The target was the Arabidopsis thaliana BTB/POZ domain-containing protein At4g08455: MRCISCREEYLPRNAGTCKECYVEAGETEEELKREIDDLKAKVAFLRLSSSLDHGTSSTSRSFTDVVLIASEDNAGSPPIPAHKSVLVSRSPVFKAMLENEMEESLSGTIKISDVSYDALRTFVYYLYTAEACLDEQMACDLLVMSEKYQVKHLKSYCERFLVTKLSPDNSLMTYAFAHQHNAKHVLDAALSQIVENMDKLTKREEYMELVEKDPRLIVEIYEAYLSKQVNTAAGGTSTSKTS

The starting binder was a nanobody, numbered sequentially along its chain: EVQLVESGGGLVQPGGSLRLSCAASRFNFSKYAMYWVRQAPGKGLEWVSEILQDGSYTKYPDSVKGRFTISRDNAKNTLYLQMNSLRPEDTAVYYCAAGSYRPFSPTKQYFSARGQGTLVTVSS

Structure prediction before any mutation:
Amino acid sequence: MRCISCREEYLPRNAGTCKECYVEAGETEEELKREIDDLKAKVAFLRLSSSLDHGTSSTSRSFTDVVLIASEDNAGSPPIPAHKSVLVSRSPVFKAMLENEMEESLSGTIKISDVSYDALRTFVYYLYTAEACLDEQMACDLLVMSEKYQVKHLKSYCERFLVTKLSPDNSLMTYAFAHQHNAKHVLDAALSQIVENMDKLTKREEYMELVEKDPRLIVEIYEAYLSKQVNTAAGGTSTSKTS
Amino acid sequence: EVQLVESGGGLVQPGGSLRLSCAASRFNFSKYAMYWVRQAPGKGLEWVSEILQDGSYTKYPDSVKGRFTISRDNAKNTLYLQMNSLRPEDTAVYYCAAGSYRPFSPTKQYFSARGQGTLVTVSS
């Protein structure tokens, strides 16, 4: 019997793995568990959530030196105090804005248009903690902000969430959204959903609307569909579809 | 660092004309449908015009149709609004905006960027 891990022959006690690979997997698991615990301890040490007081922060104890304002809500939104050092360390865009003595650096105020107060607060909280509570709308809002401010870790987090919410019903608009915001992981997942459900989706009103509004997206969808059909016909990889 | 900067506003008499411009930088302008929106004093945002990514389709609400013309120059990353036969009701701050698709909110138009606006005053 051959070990599925190292391909060496062994006596069949461990369901396709030899004793040596089974012991090595166990030692690797213990080493990884220790690394995870160490990283968790480092994260707890580095986390800055006490500096933000969860959206009700007092400025007096935090040494904040900048405020962010969600301009979409007009004059009603509370300012969100923050630290330039945190913004700069997390975002090359804030780095360029704040280190070049631009209006924002001098005034200590960053006005951000086209974002709700809740989305901005959640975005800032993520910069301090690497945590965000997502729903479908918040994931879209934060993905847009993460692309705008080049916060790769948040963008990846939002992408993973959106992929878990992907369905044939939302695949066309999710594809268009991901294409617009350079969200490749979501884009590829949405495209696969579209291609697998092409017969249903091409009859939908939203498909016809995309043909009129953004035909370049439709061309890309059809090119992907045709490529899959050619590979299926040529490669004999057509498994009997018993759906 | 996405920037949209509007210009060309000013004071004009009823029946006059103005041409607004919007200079775009630091994003892929040709990838976005573009919009003009306006906000009159004490009112919410009102959609004024839409132009698709390649300029092939434009759309207007009845309130401005026939009087306003949107156009774009993708080589210069610039959006335009030609406003003719201006009325006092057209007095507002005019913003250019870049459109955004959204998969979970089918009825609301979202913008990924919006400028600071340019004031248009139509009065005697």

All structures and effects on binding were computed, and none was tested by experiment.

Round 1 introduced F104H into the binder's CDR3, where Phe104 lay against target Glu136, Cys140, Leu162, Lys165 and Asn170. The mutant was predicted to bind worse, so the starting design remained the baseline. No reliable binding pose emerged; the polar imidazole may have suited this partly nonpolar patch poorly.

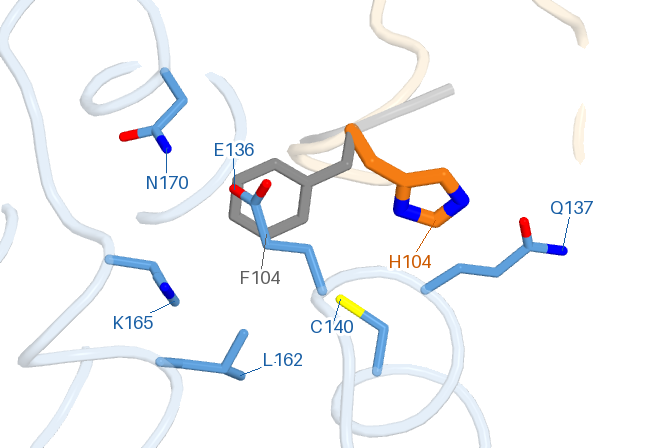
F104H, with the old side chain gray, the new one orange, and target residues including Cys140, Leu162 and Lys165 blue. Here and below, any dashes link polar atoms that lie close in one sampled model; the description keeps to bonds found in a majority of the models.

Round 2 tested A113F at a CDR3 alanine that only grazed target Asp114. The mutation was predicted to be neutral and was dropped. Phe113 packed against Asp114 and hydrogen-bonded to it through the backbone, but losses elsewhere, including the salt bridge from binder Glu50 to target Lys213, may have offset this.

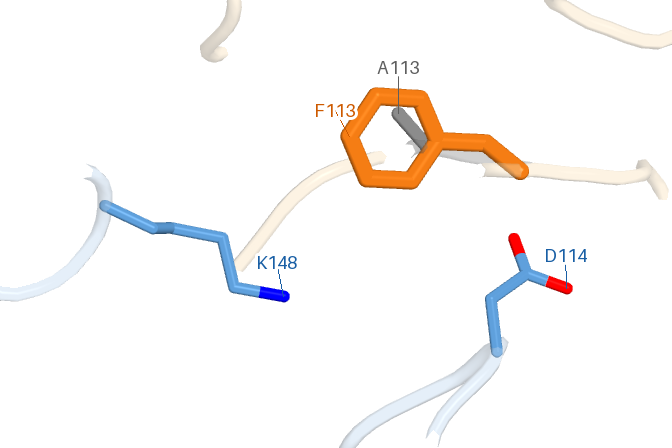
A113F beside target Asp114 and Lys148.

In round 3, A113Y placed tyrosine at the same position near target Asp114. This variant was superior by the score and became the baseline. Tyr113 merely brushed target Asp114 and Lys148, while binder Arg102 and Pro103 gained hydrogen bonds to target Gln137, suggesting an indirect benefit through the loop's arrangement.

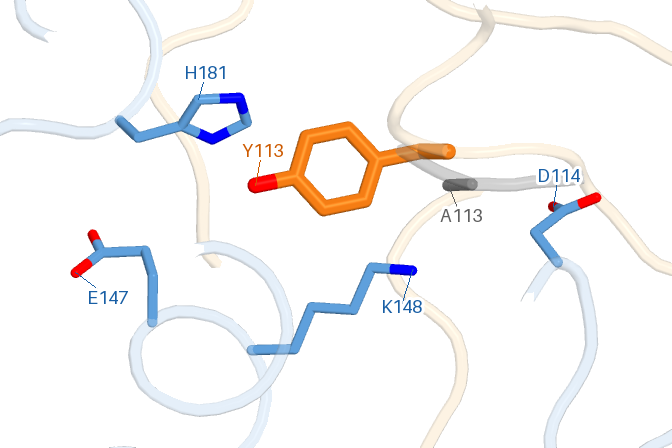
A113Y with target Asp114, Glu147, Lys148 and His181.

Round 4 made Y101D in CDR3. Tyr101 had contacted target Ala176, Phe177, Leu210 and Leu217, with hydrogen bonds to Asp214 and, through its backbone, Gln180. The mutation was predicted to be strongly deleterious and was rejected. The binder could not be placed with confidence, plausibly because aspartate removed the ring and brought negative charge to a largely hydrophobic site beside Asp214.

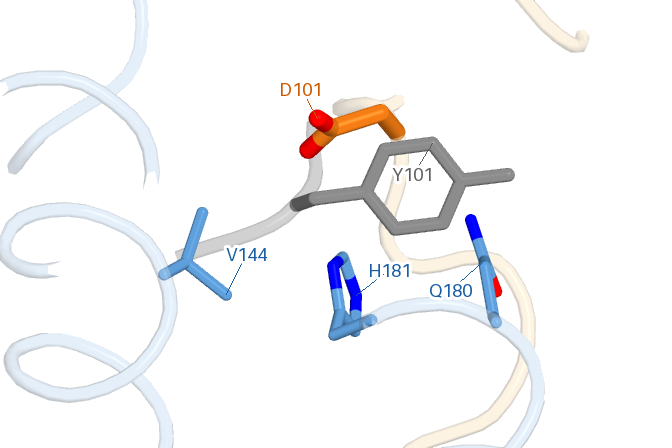
Y101D, with the old binder overlaid on the new pose, near target Val144, Gln180 and His181.

Round 5 examined P103L. This CDR3 proline rested on target Cys140, Met173, Thr174 and Phe177, and its backbone hydrogen-bonded to Gln137. By the model, the variant was far less likely to bind, and the baseline stood. No dependable pose was obtained; leucine's shape may have fitted the site poorly.

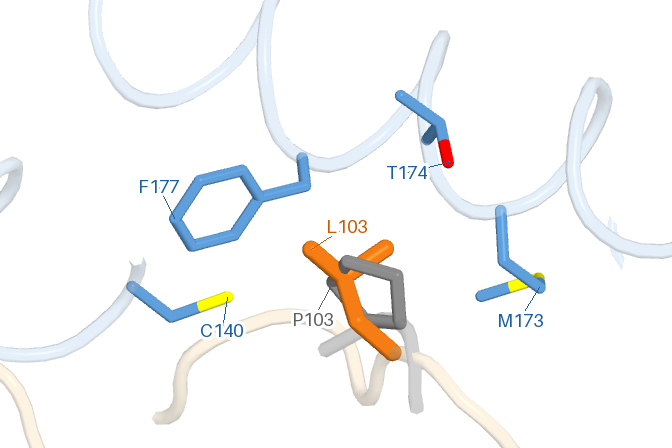
P103L among target Cys140, Met173, Thr174 and Phe177.

Round 6 applied Y101K to the tyrosine lying against target Phe177, Leu210 and Asp214. The mutant was predicted to bind much worse and was discarded. Its pose was uncertain, but the poor showing of both charges suggested that the site preferred an uncharged ring.

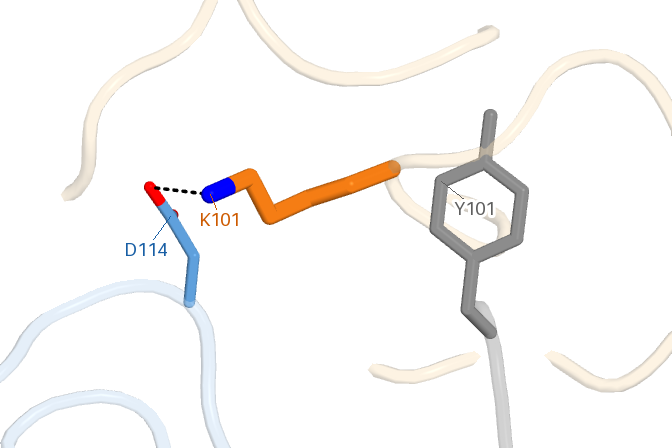
Y101K near target Asp114, with the old binder superimposed on the new pose.

Round 7 moved to CDR1 with Y32E, replacing a ring that leaned on target Gln180. The result was far inferior by the score and was not kept. With no trustworthy pose, lost packing and the cost of desolvating a carboxylate remained only possible explanations.

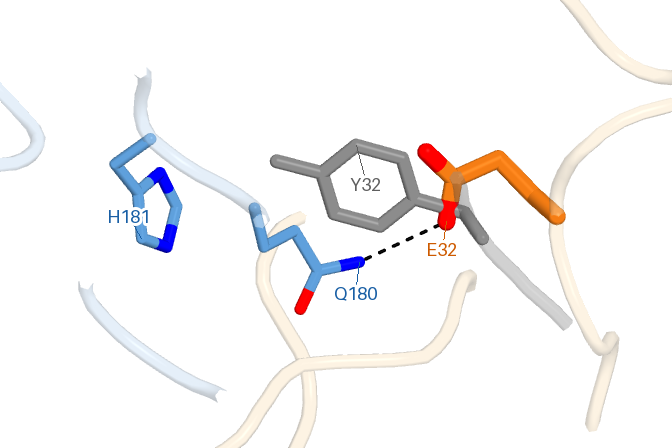
Y32E next to target Gln180 and His181.

In round 8, S112E replaced a CDR3 serine in marginal contact with target His181. The mutation was predicted to be beneficial and joined A113Y in the baseline. Glu112 packed against target Val144 and His181, probably owing to its longer reach. Binder Ser100 also gained a hydrogen bond to target Gln180, although binder Arg102 and Pro103 lost theirs to target Gln137.

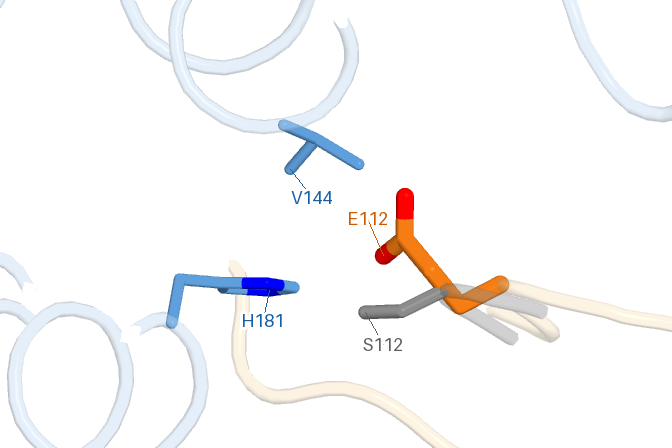
S112E alongside target Val144 and His181.

Round 9 tested Y101I. In this baseline, Tyr101 touched target Ala176, Phe177 and Leu210 and hydrogen-bonded to Gln180 and Asp214. Predicted binding was much worse, so tyrosine stayed. Ile101 retained contact with Ala176, Phe177 and Gln180 but reached neither Leu210 nor Asp214. Hydrophobicity alone apparently could not replace tyrosine's length, ring and hydroxyl.

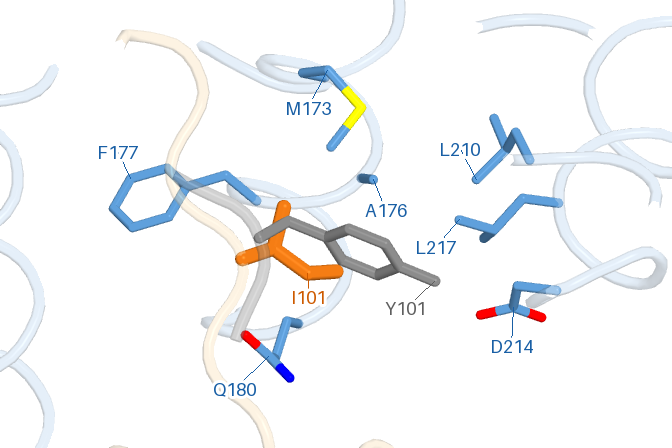
Y101I with target residues including Ala176, Phe177, Leu210 and Asp214.

Round 10 introduced L52A, shortening a CDR2 side chain that lay against target Lys213. The variant scored about the same and was not adopted. Ala52 still touched Lys213, which gained a salt bridge with binder Glu50 and a backbone hydrogen bond with binder Gln53, while binder Tyr57 met target Glu212. Lost packing at binder Glu112 may have cancelled these gains.

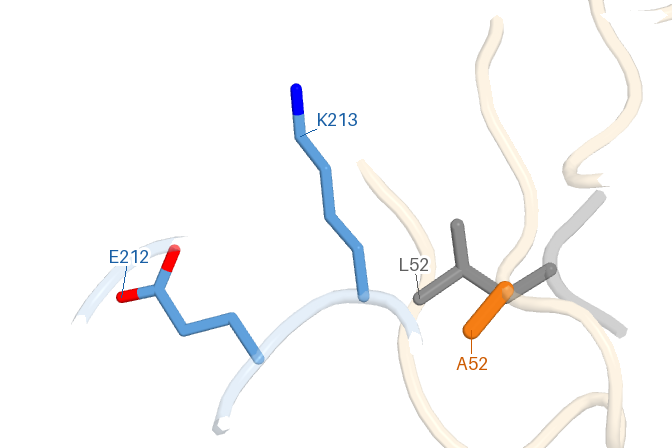
L52A beside target Glu212 and Lys213.

In round 11, L52G removed that leucine side chain from beside target Lys213 altogether. The model rated this variant more likely to bind, and it became the baseline. Gly52 scarcely reached Lys213, but binder Glu50, Gln53 and Tyr57 made the same gains as with alanine, while Glu112 kept its packing. Glycine may have let its neighbors approach without disturbing CDR3.

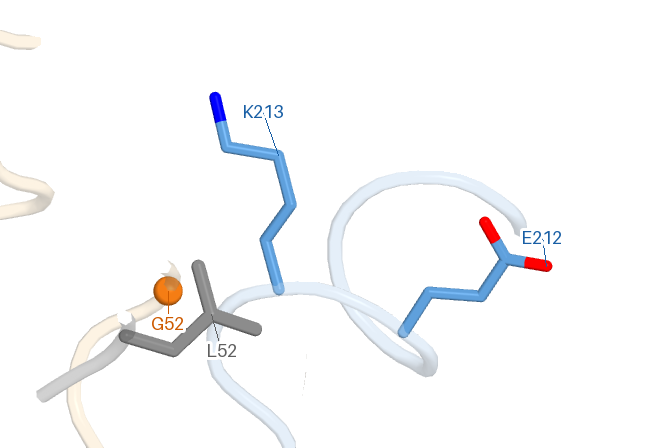
L52G beside target Glu212 and Lys213.

Round 12 made F104T, replacing the ring on target Glu136, Cys140, Leu162, Lys165 and Asn170. The mutation was predicted to be neutral and was not retained. Thr104 packed only against Glu136, so the ring appeared dispensable in this background. New contacts from binder Glu1 to target Lys148 and Tyr149 may have compensated.

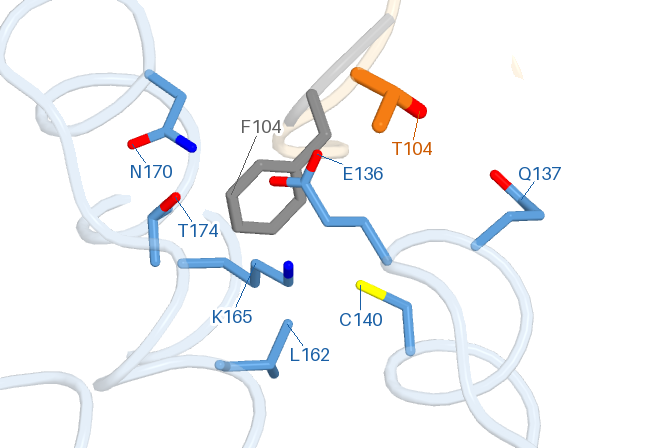
F104T with target residues including Glu136, Cys140 and Leu162.

Round 13 tried P103I at the proline seated on target Cys140, Met173, Thr174 and Phe177. Predicted binding was essentially unchanged, and proline stayed. Ile103 exchanged Met173 for Asn170 among those partners, and binder Arg102 lost its salt bridge to target Asp141. The contacts did not explain why isoleucine was tolerated when leucine, on an earlier baseline, was not.

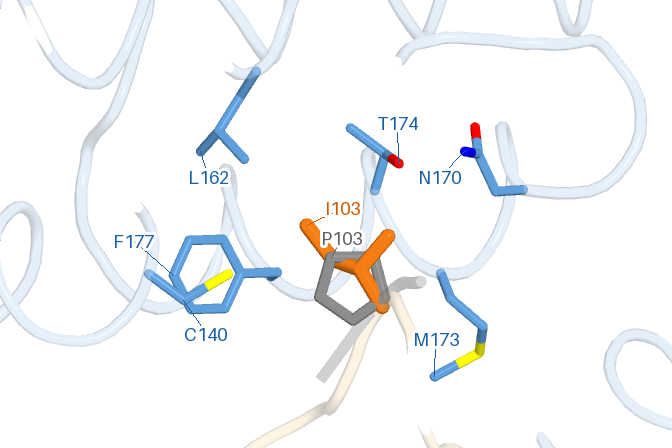
P103I among target residues including Cys140, Asn170, Thr174 and Phe177.

In round 14, S105Q lengthened a CDR3 serine that only skimmed target Gln137. The variant was slightly superior by the score and was kept. Gln105 hydrogen-bonded to Gln137, presumably because its longer side chain spanned the gap.

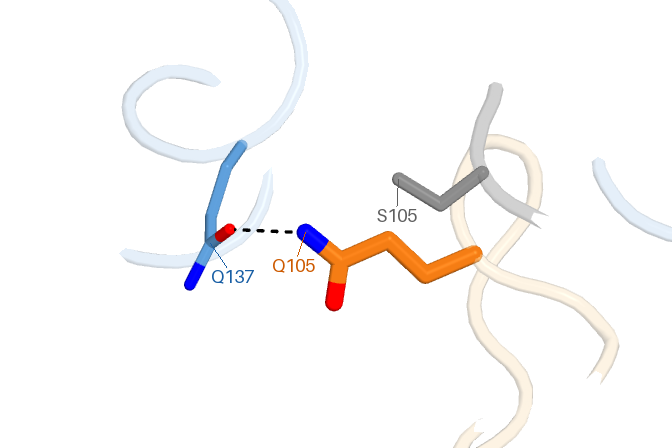
S105Q next to target Gln137.

The best design combined L52G, S105Q, S112E and A113Y and was predicted to bind far better than the start, with a confidently modeled interface: EVQLVESGGGLVQPGGSLRLSCAASRFNFSKYAMYWVRQAPGKGLEWVSEIGQDGSYTKYPDSVKGRFTISRDNAKNTLYLQMNSLRPEDTAVYYCAAGSYRPFQPTKQYFEYRGQGTLVTVSS

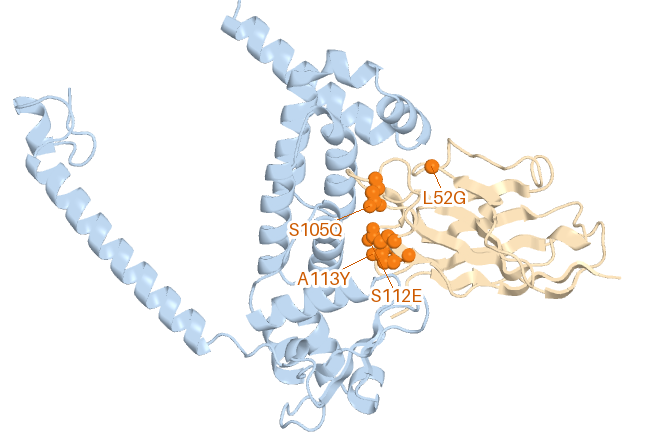
The final complex, with the target pale blue, the binder pale orange, and side chains that differ from the start as orange spheres.

Overall, the predictions favored an interface built around binder Tyr101, with its ring against target Phe177 and Leu210 and its hydroxyl bonded to Asp214, supported by binder Tyr32 on target Gln180. Around target Cys140, they accepted proline or isoleucine at binder position 103 and phenylalanine or threonine at 104. Elsewhere on the binder they favored glycine at 52 near target Lys213, tyrosine at 113, and longer polar side chains: glutamate at 112 for target Val144 and His181 and, slightly, glutamine at 105 for target Gln137. They argued against aspartate, lysine or isoleucine at binder position 101, glutamate at 32, leucine at 103 and, less strongly, histidine at 104.